# Tuning a minibinder against a MarR family regulator

The target is a MarR family transcriptional regulator from Actinomycetes.

Target sequence: MLPRITPDERTLVAAADARLVDVLTSAQRILSRDLAERLGEEAVSVEQWRVLRTLANAAGTSMSELAEQVQIPAPSLTRLVDLLVDRAQVYRRQSARDGRRIDVHLSESGRELLPRLEAIAEAHERNVVRLLGGEAVAAMLDSLEQIAPPALPRDSPVHN

Starting minibinder: SYLASDEEVREIIRLAKEEAAKEADKLSPAEQAQTFFGAFLSLIPPGVEFSDEQSEEARRELHRIRNA

Nothing here was measured in an experiment: all structures and effects on binding are computational predictions.

## Round 1: L41F + F50I + R66K

Binder L41, in helix 2, packs against target D34, N127 and V128 and makes a backbone hydrogen bond to R38. The binder's loop residue F50 rests on target R130, and its R66, in helix 3, grazes target A15.

Computed binding goes down, so the starting design remains the incumbent, the best so far. The variant has no reliable pose. A rigid ring may fit poorly in the leucine's place, but the three effects cannot be separated.

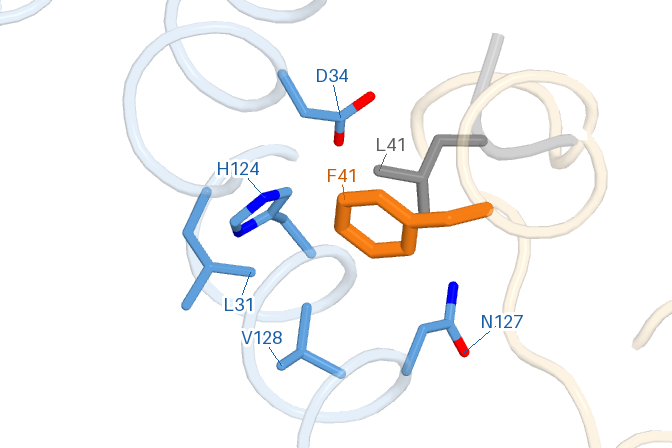
L41F beside target L31, D34, H124, N127 and V128, with the old side chain gray, the new one orange and target residues blue. In every panel, a dashed line is a polar contact in that particular model; some don't hold up in repeat predictions, and the text doesn't count them.

## Round 2: A58F

Binder A58, in helix 3, only just reaches target L131.

The substitution is expected to enhance affinity greatly, and it joins the incumbent. F58 packs against L131, probably covering hydrophobic surface that alanine's methyl group leaves exposed. That seems to outweigh the loss of binder S55's packing on target R130 and binder R59's on target G133.

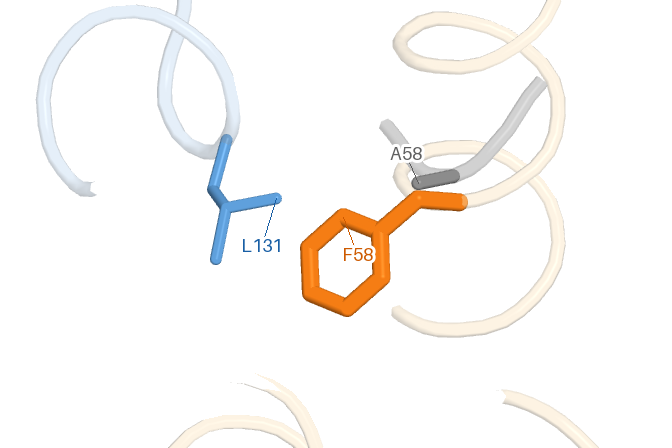
A58F beside target L131.

## Round 3: I44E + F50E + R59H

In the binder's loop, I44 packs on target N127 and hydrogen-bonds through the backbone to R38, while F50 now only brushes R130. Binder R59, in helix 3, lies against target L131 and hydrogen-bonds to the backbone of R130.

Computed binding drops sharply, and the incumbent stays. No dependable pose emerges. Although target arginines are nearby, the glutamates remove hydrophobic surface, and histidine may be too short to replace R59.

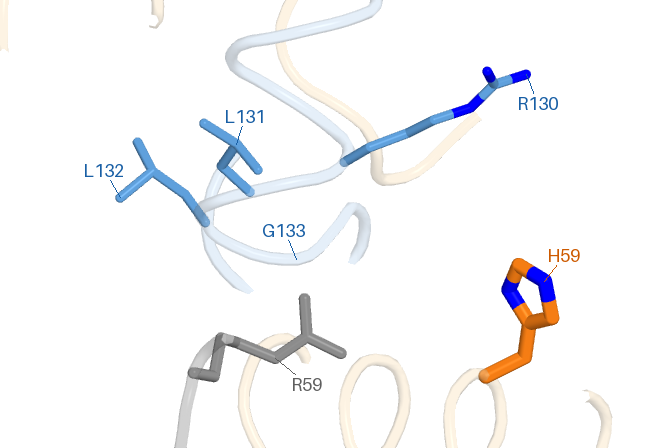
R59H, laid onto the incumbent's pose, with target R130, L131, L132 and G133.

## Round 4: Q34D + E49S + F58D

Binder Q34, in helix 2, packs on target I30. The binder's E49, in the loop, skims target R126, and its F58 covers target L131.

This set is expected to reduce affinity severely and is discarded. Its placement on the target is uncertain. One plausible cost is putting a charged aspartate, which prefers water, against L131.

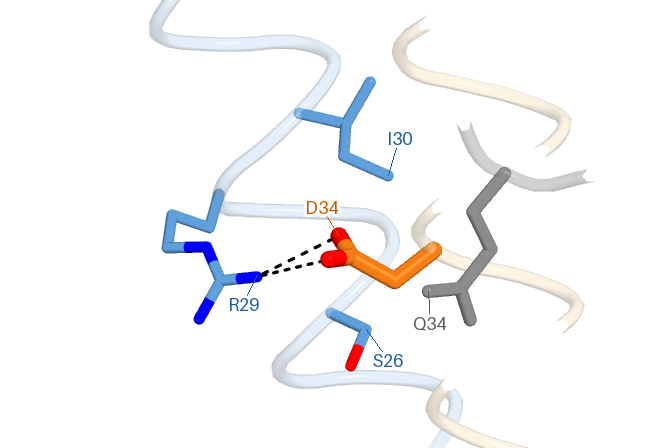
Q34D near target S26, R29 and I30.

## Round 5: F37R + F50Y + R59M

From helix 2, binder F37 packs against target L131 and L132. Binder F50 has slight contact with target R130, whose backbone accepts a hydrogen bond from binder R59.

The incumbent holds, as computed binding falls steeply. The variant finds no convincing pose. Arginine would bring charge to a pair of leucines, and methionine cannot donate R59's side-chain hydrogen bond; either could contribute.

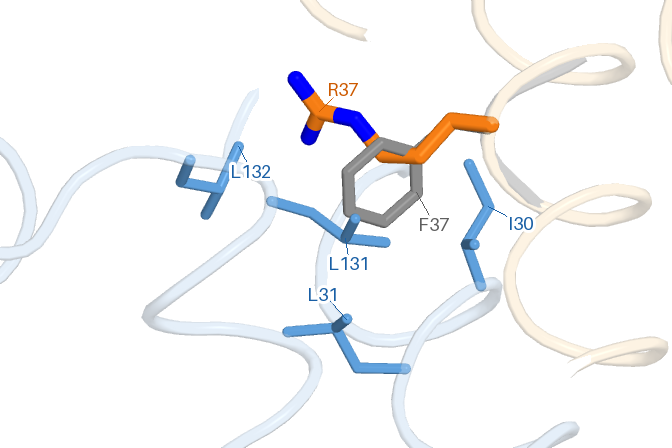
F37R, overlaid on the incumbent's pose, with target I30, L31, L131 and L132.

## Round 6: P46I + V48A + F50I

All three positions lie in the binder's loop between helices 2 and 3. P46 has no stable contact, while V48 and F50 lightly touch target N127 and R130, respectively.

Computed binding goes up, making this the new incumbent. In a shifted pose, I46 packs on target R38 and E41, and A48 forms a backbone hydrogen bond to N127. I50 makes backbone hydrogen bonds to N127 and R130 and packs on R130 and L131. Binder S55 also regains contact with R130.

The new side chains may together let the loop settle closer to the target. F50I also appeared in round 1, so its outcome can depend on the accompanying substitutions.

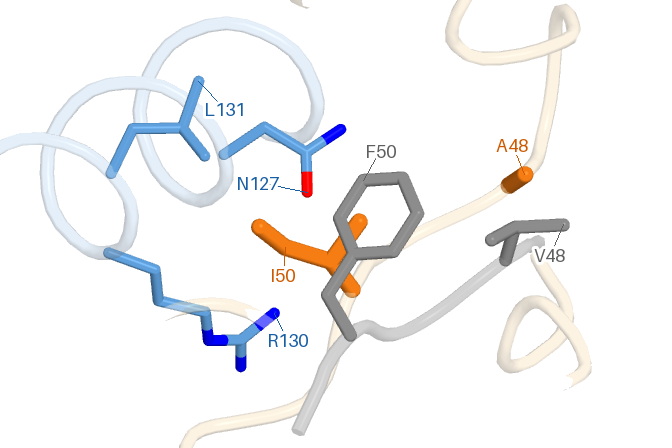
F50I and V48A beside target N127, R130 and L131.

## Round 7: L43V

Binder L43, at the end of helix 2, barely reaches target R38.

A large reduction in affinity is expected, and leucine is kept. V43 grazes R38 too, but the pose moves: binder A48 and I50 lose their backbone hydrogen bonds to target N127, and binder I46 leaves target E41. Valine branches close to the backbone and is less suited to helices, so it may disturb the loop that follows.

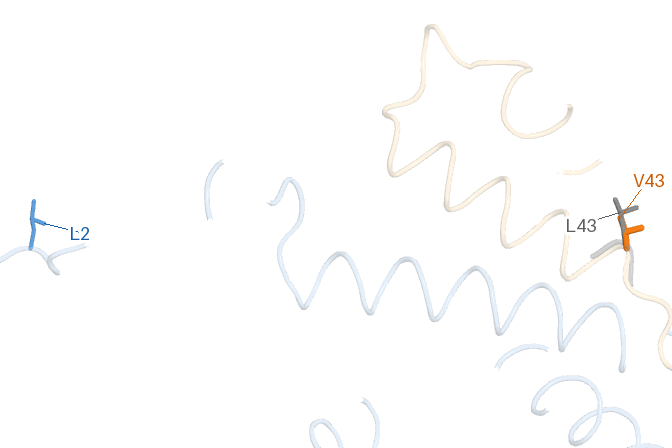
L43V near target L2.

## Round 8: F58A

Binder F58 packs on target L131, and this substitution restores the original alanine.

Computed binding goes down, so F58 stays. A58 scarcely touches L131, and binder L41 loses its packing there too. New contacts from binder F37, E49 and D52 to target L31, A123 and R130, respectively, do not compensate. Together with round 2, this suggests that covering L131 matters with either version of the loop.

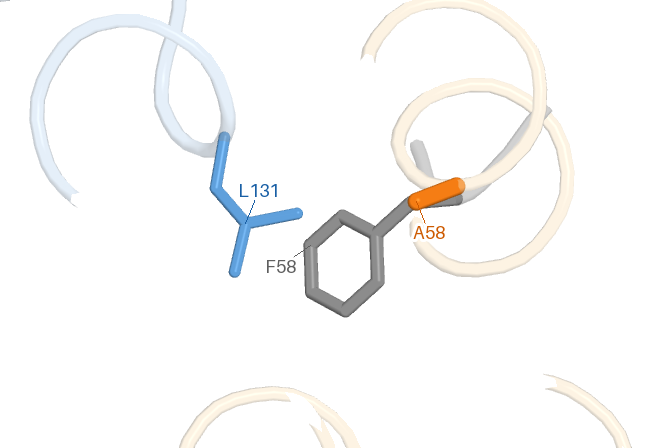
F58A beside target L131.

## Round 9: Q34D + T35A + E49R

In the incumbent, binder Q34 and T35 in helix 2 have no lasting target contacts. Binder E49 now forms salt bridges with target R126 and R130.

These substitutions are expected to reduce affinity markedly, and none is retained. D34 hydrogen-bonds to target S26 and packs on I30, A35 stays out of contact, and R49 merely brushes R126. The pose shifts, and the backbone bonds from binder A48 and I50 to target N127 disappear, despite gains at binder D52 and R59. Repulsion between R49 and the target's arginines is a likely contributor.

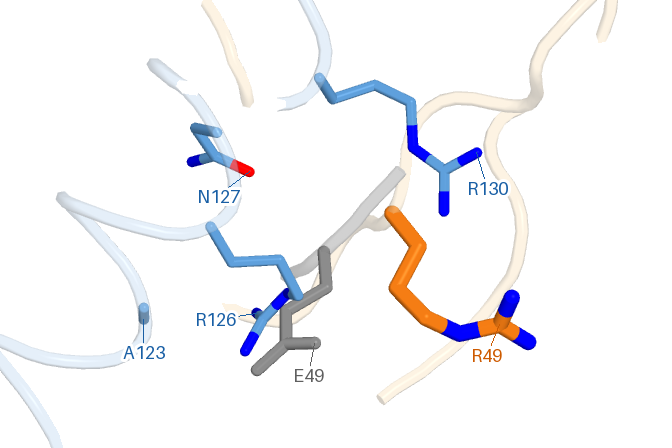
E49R near target A123, R126, N127 and R130.

## Round 10: L27V

Binder L27 sits in the loop before helix 2, with no steady hold on the target.

Computed binding declines, leaving the incumbent in place. V27 makes no steady contact either. The pose shifts, adding a salt bridge from binder D52 to target R130 and a hydrogen bond from binder R59 to the target's L131 backbone. These contacts do not explain the decline.

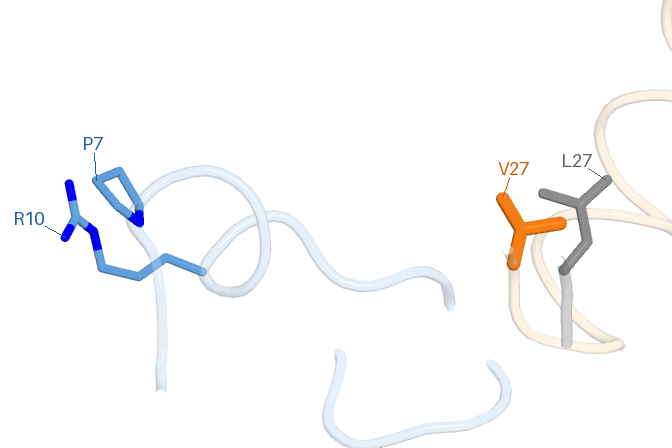
L27V near target P7 and R10.

## Round 11: F40W

Binder F40, in helix 2, is another residue resting on target L131.

Tryptophan is expected to reduce affinity substantially and is rejected. W40 still packs on L131, and binder F37 gains contact with target I30 and L31. The larger ring might strain the packing, but the contacts reveal no clear cause.

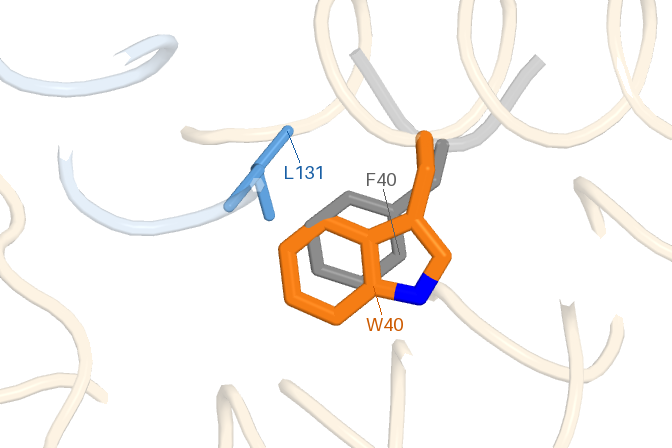
F40W beside target L131.

## Round 12: I44V

Binder I44 packs against target N127 and shares a backbone hydrogen bond with R38.

Computed binding goes down a long way, and I44 is retained. Valine keeps the hydrogen bond but loses the N127 packing. As the pose shifts, binder L41 also comes away from target L131. Isoleucine's extra carbon probably supplies the reach needed to seat this segment.

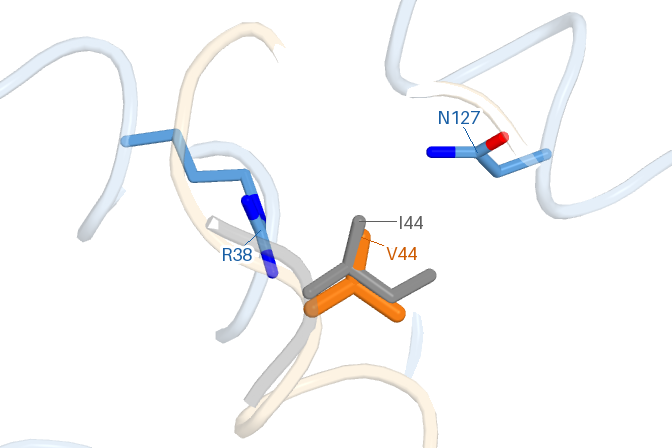
I44V between target R38 and N127.

## Round 13: E31F + F37L + I46L

Binder E31, in helix 2, has no consistent target partner. Binder F37 packs on target L131 and L132, and binder I46 on target R38 and E41.

The combination is expected to reduce affinity greatly, so it is dropped. No trustworthy pose is found. Positions 37 and 46 remain hydrophobic, which hints that shape matters, although the new ring at 31 could also be responsible.

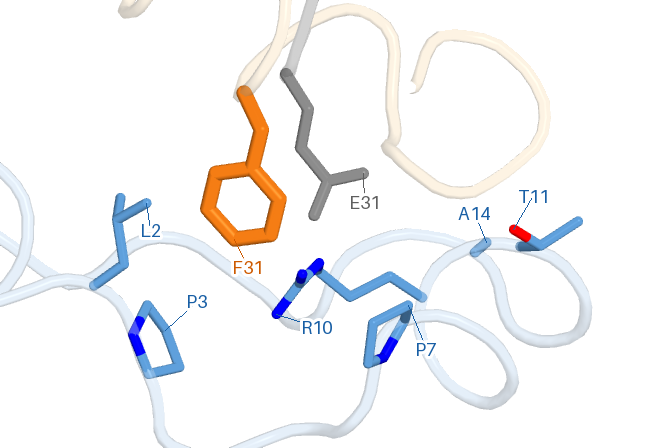
E31F near target L2, P3, P7, R10, T11 and A14.

## Round 14: Q34F + F40V + I44Y

Binder Q34 lacks a steady contact, whereas binder F40 and I44 pack on target L131 and N127, respectively.

Computed binding plunges, and the incumbent is unchanged. The variant has no well-defined pose. Valine may leave a gap at 40 and tyrosine may crowd 44, consistent with the sensitivity to size in rounds 11 and 12.

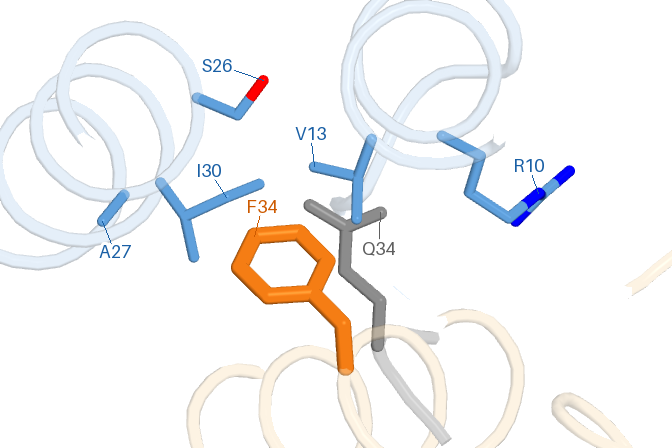
Q34F near target R10, V13, S26, A27 and I30.

## Round 15: E23Q + A39V + L43F

Neither binder E23, in the loop before helix 2, nor A39, within that helix, touches the target consistently. Binder L43 grazes target R38.

Computed binding is essentially unchanged, and the incumbent stays. None of the new residues makes a steady contact, though binder D52 gains a salt bridge to target R130. Position 43 accepts phenylalanine in this combination, so valine's cost in round 7 may reflect its smaller size or its branching.

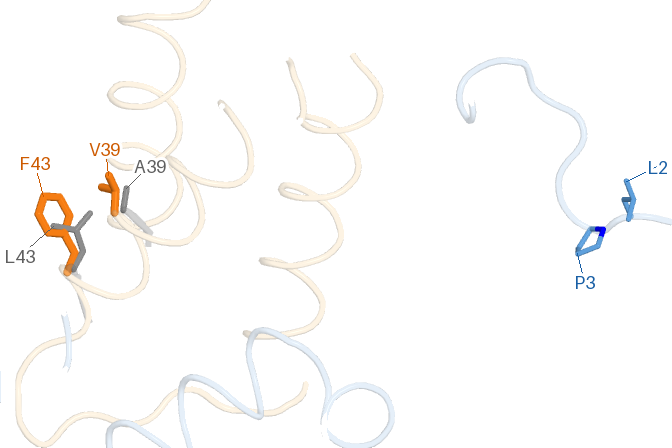
L43F and A39V near target L2 and P3.

## Round 16: T35I + D52E + S55G

Binder T35 has no stable partner on the target. In binder helix 3, D52 brushes target R130 and S55 packs against it.

This trio is expected to enhance affinity and becomes the incumbent. I35 packs on target R10, while E52 and G55 only skim R130. The pose shifts, giving binder S42 a backbone hydrogen bond to target R38 and bringing binder E49 and R59 against target A123 and G133, respectively. Isoleucine may suit the nonpolar stretch of R10's side chain, and glycine may allow a closer approach, but neither is tested alone.

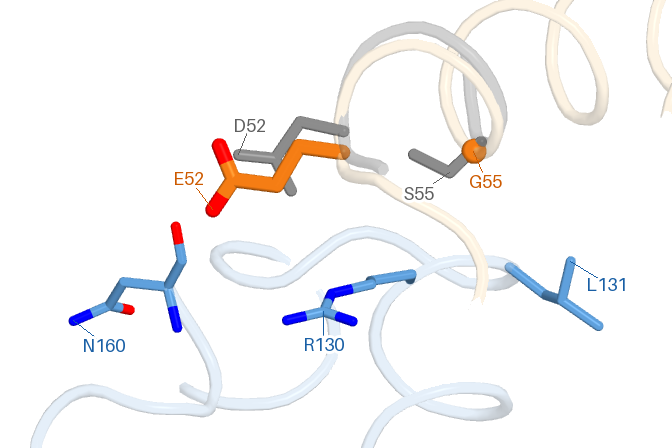
S55G and D52E near target R130, L131 and N160.

## Round 17: K17R + I46P + E49T

Binder K17, in helix 1, makes no lasting target contact. Binder I46 packs on target E41, while binder E49 packs on target A123 and R126 and forms salt bridges with R126 and R130.

Affinity is expected to stay about level, so the incumbent is kept. R17 remains out of contact, P46 lightly touches target R38 and E41, and T49 packs on A123, R126 and N127. That packing may offset the lost salt bridges. Neither I46 nor E49 appears indispensable here.

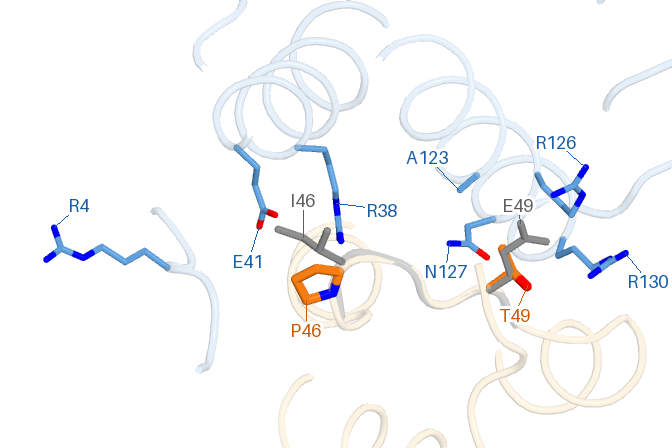
E49T and I46P with target R4, R38, E41, A123, R126, N127 and R130.

## Round 18: L43F + F58N + R59M

Binder L43 now packs on target L2. Binder F58 and R59 both lie against target L131, with R59 also touching G133 and hydrogen-bonding to the backbone of R130.

Computed binding goes down heavily, and the substitutions are set aside. No credible pose remains. Since L43F was tolerated in an earlier design, losing the ring at 58 and the hydrogen-bond donor at 59 seems the likelier cause.

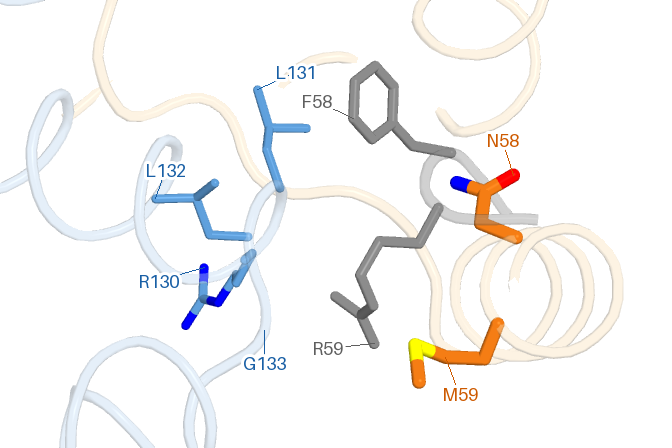
R59M and F58N, laid onto the incumbent's pose, with target R130, L131, L132 and G133.

## The best design and what the target favors

The best design is the incumbent from round 16, carrying T35I + P46I + V48A + F50I + D52E + S55G + A58F. It has a confidently modelled interface and is predicted to bind far better than the starting design.

Final sequence: SYLASDEEVREIIRLAKEEAAKEADKLSPAEQAQIFFGAFLSLIPIGAEISEEQGEEFRRELHRIRNA

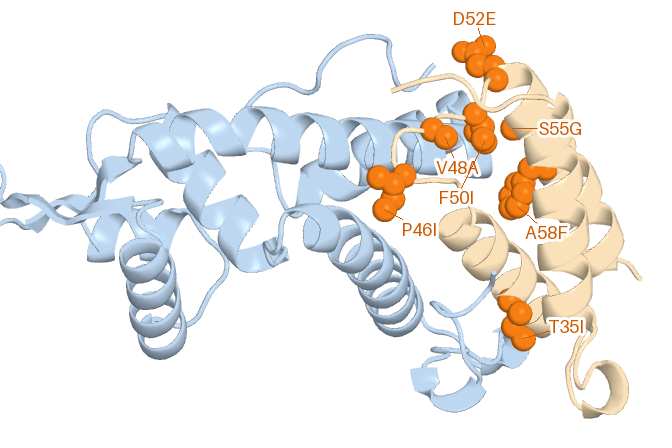
The final complex, with the target pale blue, the binder pale orange and side chains that differ from the start as orange spheres.

The predictions favor a close hydrophobic fit around target L131, supplied by binder F37, F40, L41, I50, F58 and R59. Single substitutions support phenylalanine over alanine at 58 and over tryptophan at 40, so added bulk helps only in the right place. The evidence for keeping F37, L41 and R59, with its hydrogen bond to the target's R130 backbone, comes from combined substitutions and is less direct.

They also favor a binder loop seated along target R38, N127 and R130. Isoleucine at 44 provides packing on N127, while alanine at 48 and isoleucine at 50 accompany backbone hydrogen bonds to that same residue. Position 49 can carry glutamate or, in the combination tried, threonine, and 46 appears similarly tolerant of isoleucine or proline. At the edge, binder I35 packs on target R10, which also forms a salt bridge with binder E23.

The modelled outcomes argue against valine at binder positions 27, 43 and 44. Less directly, they discourage charged or small polar replacements for the rings facing target L131, and positive charge at binder position 49, opposite target R126 and R130.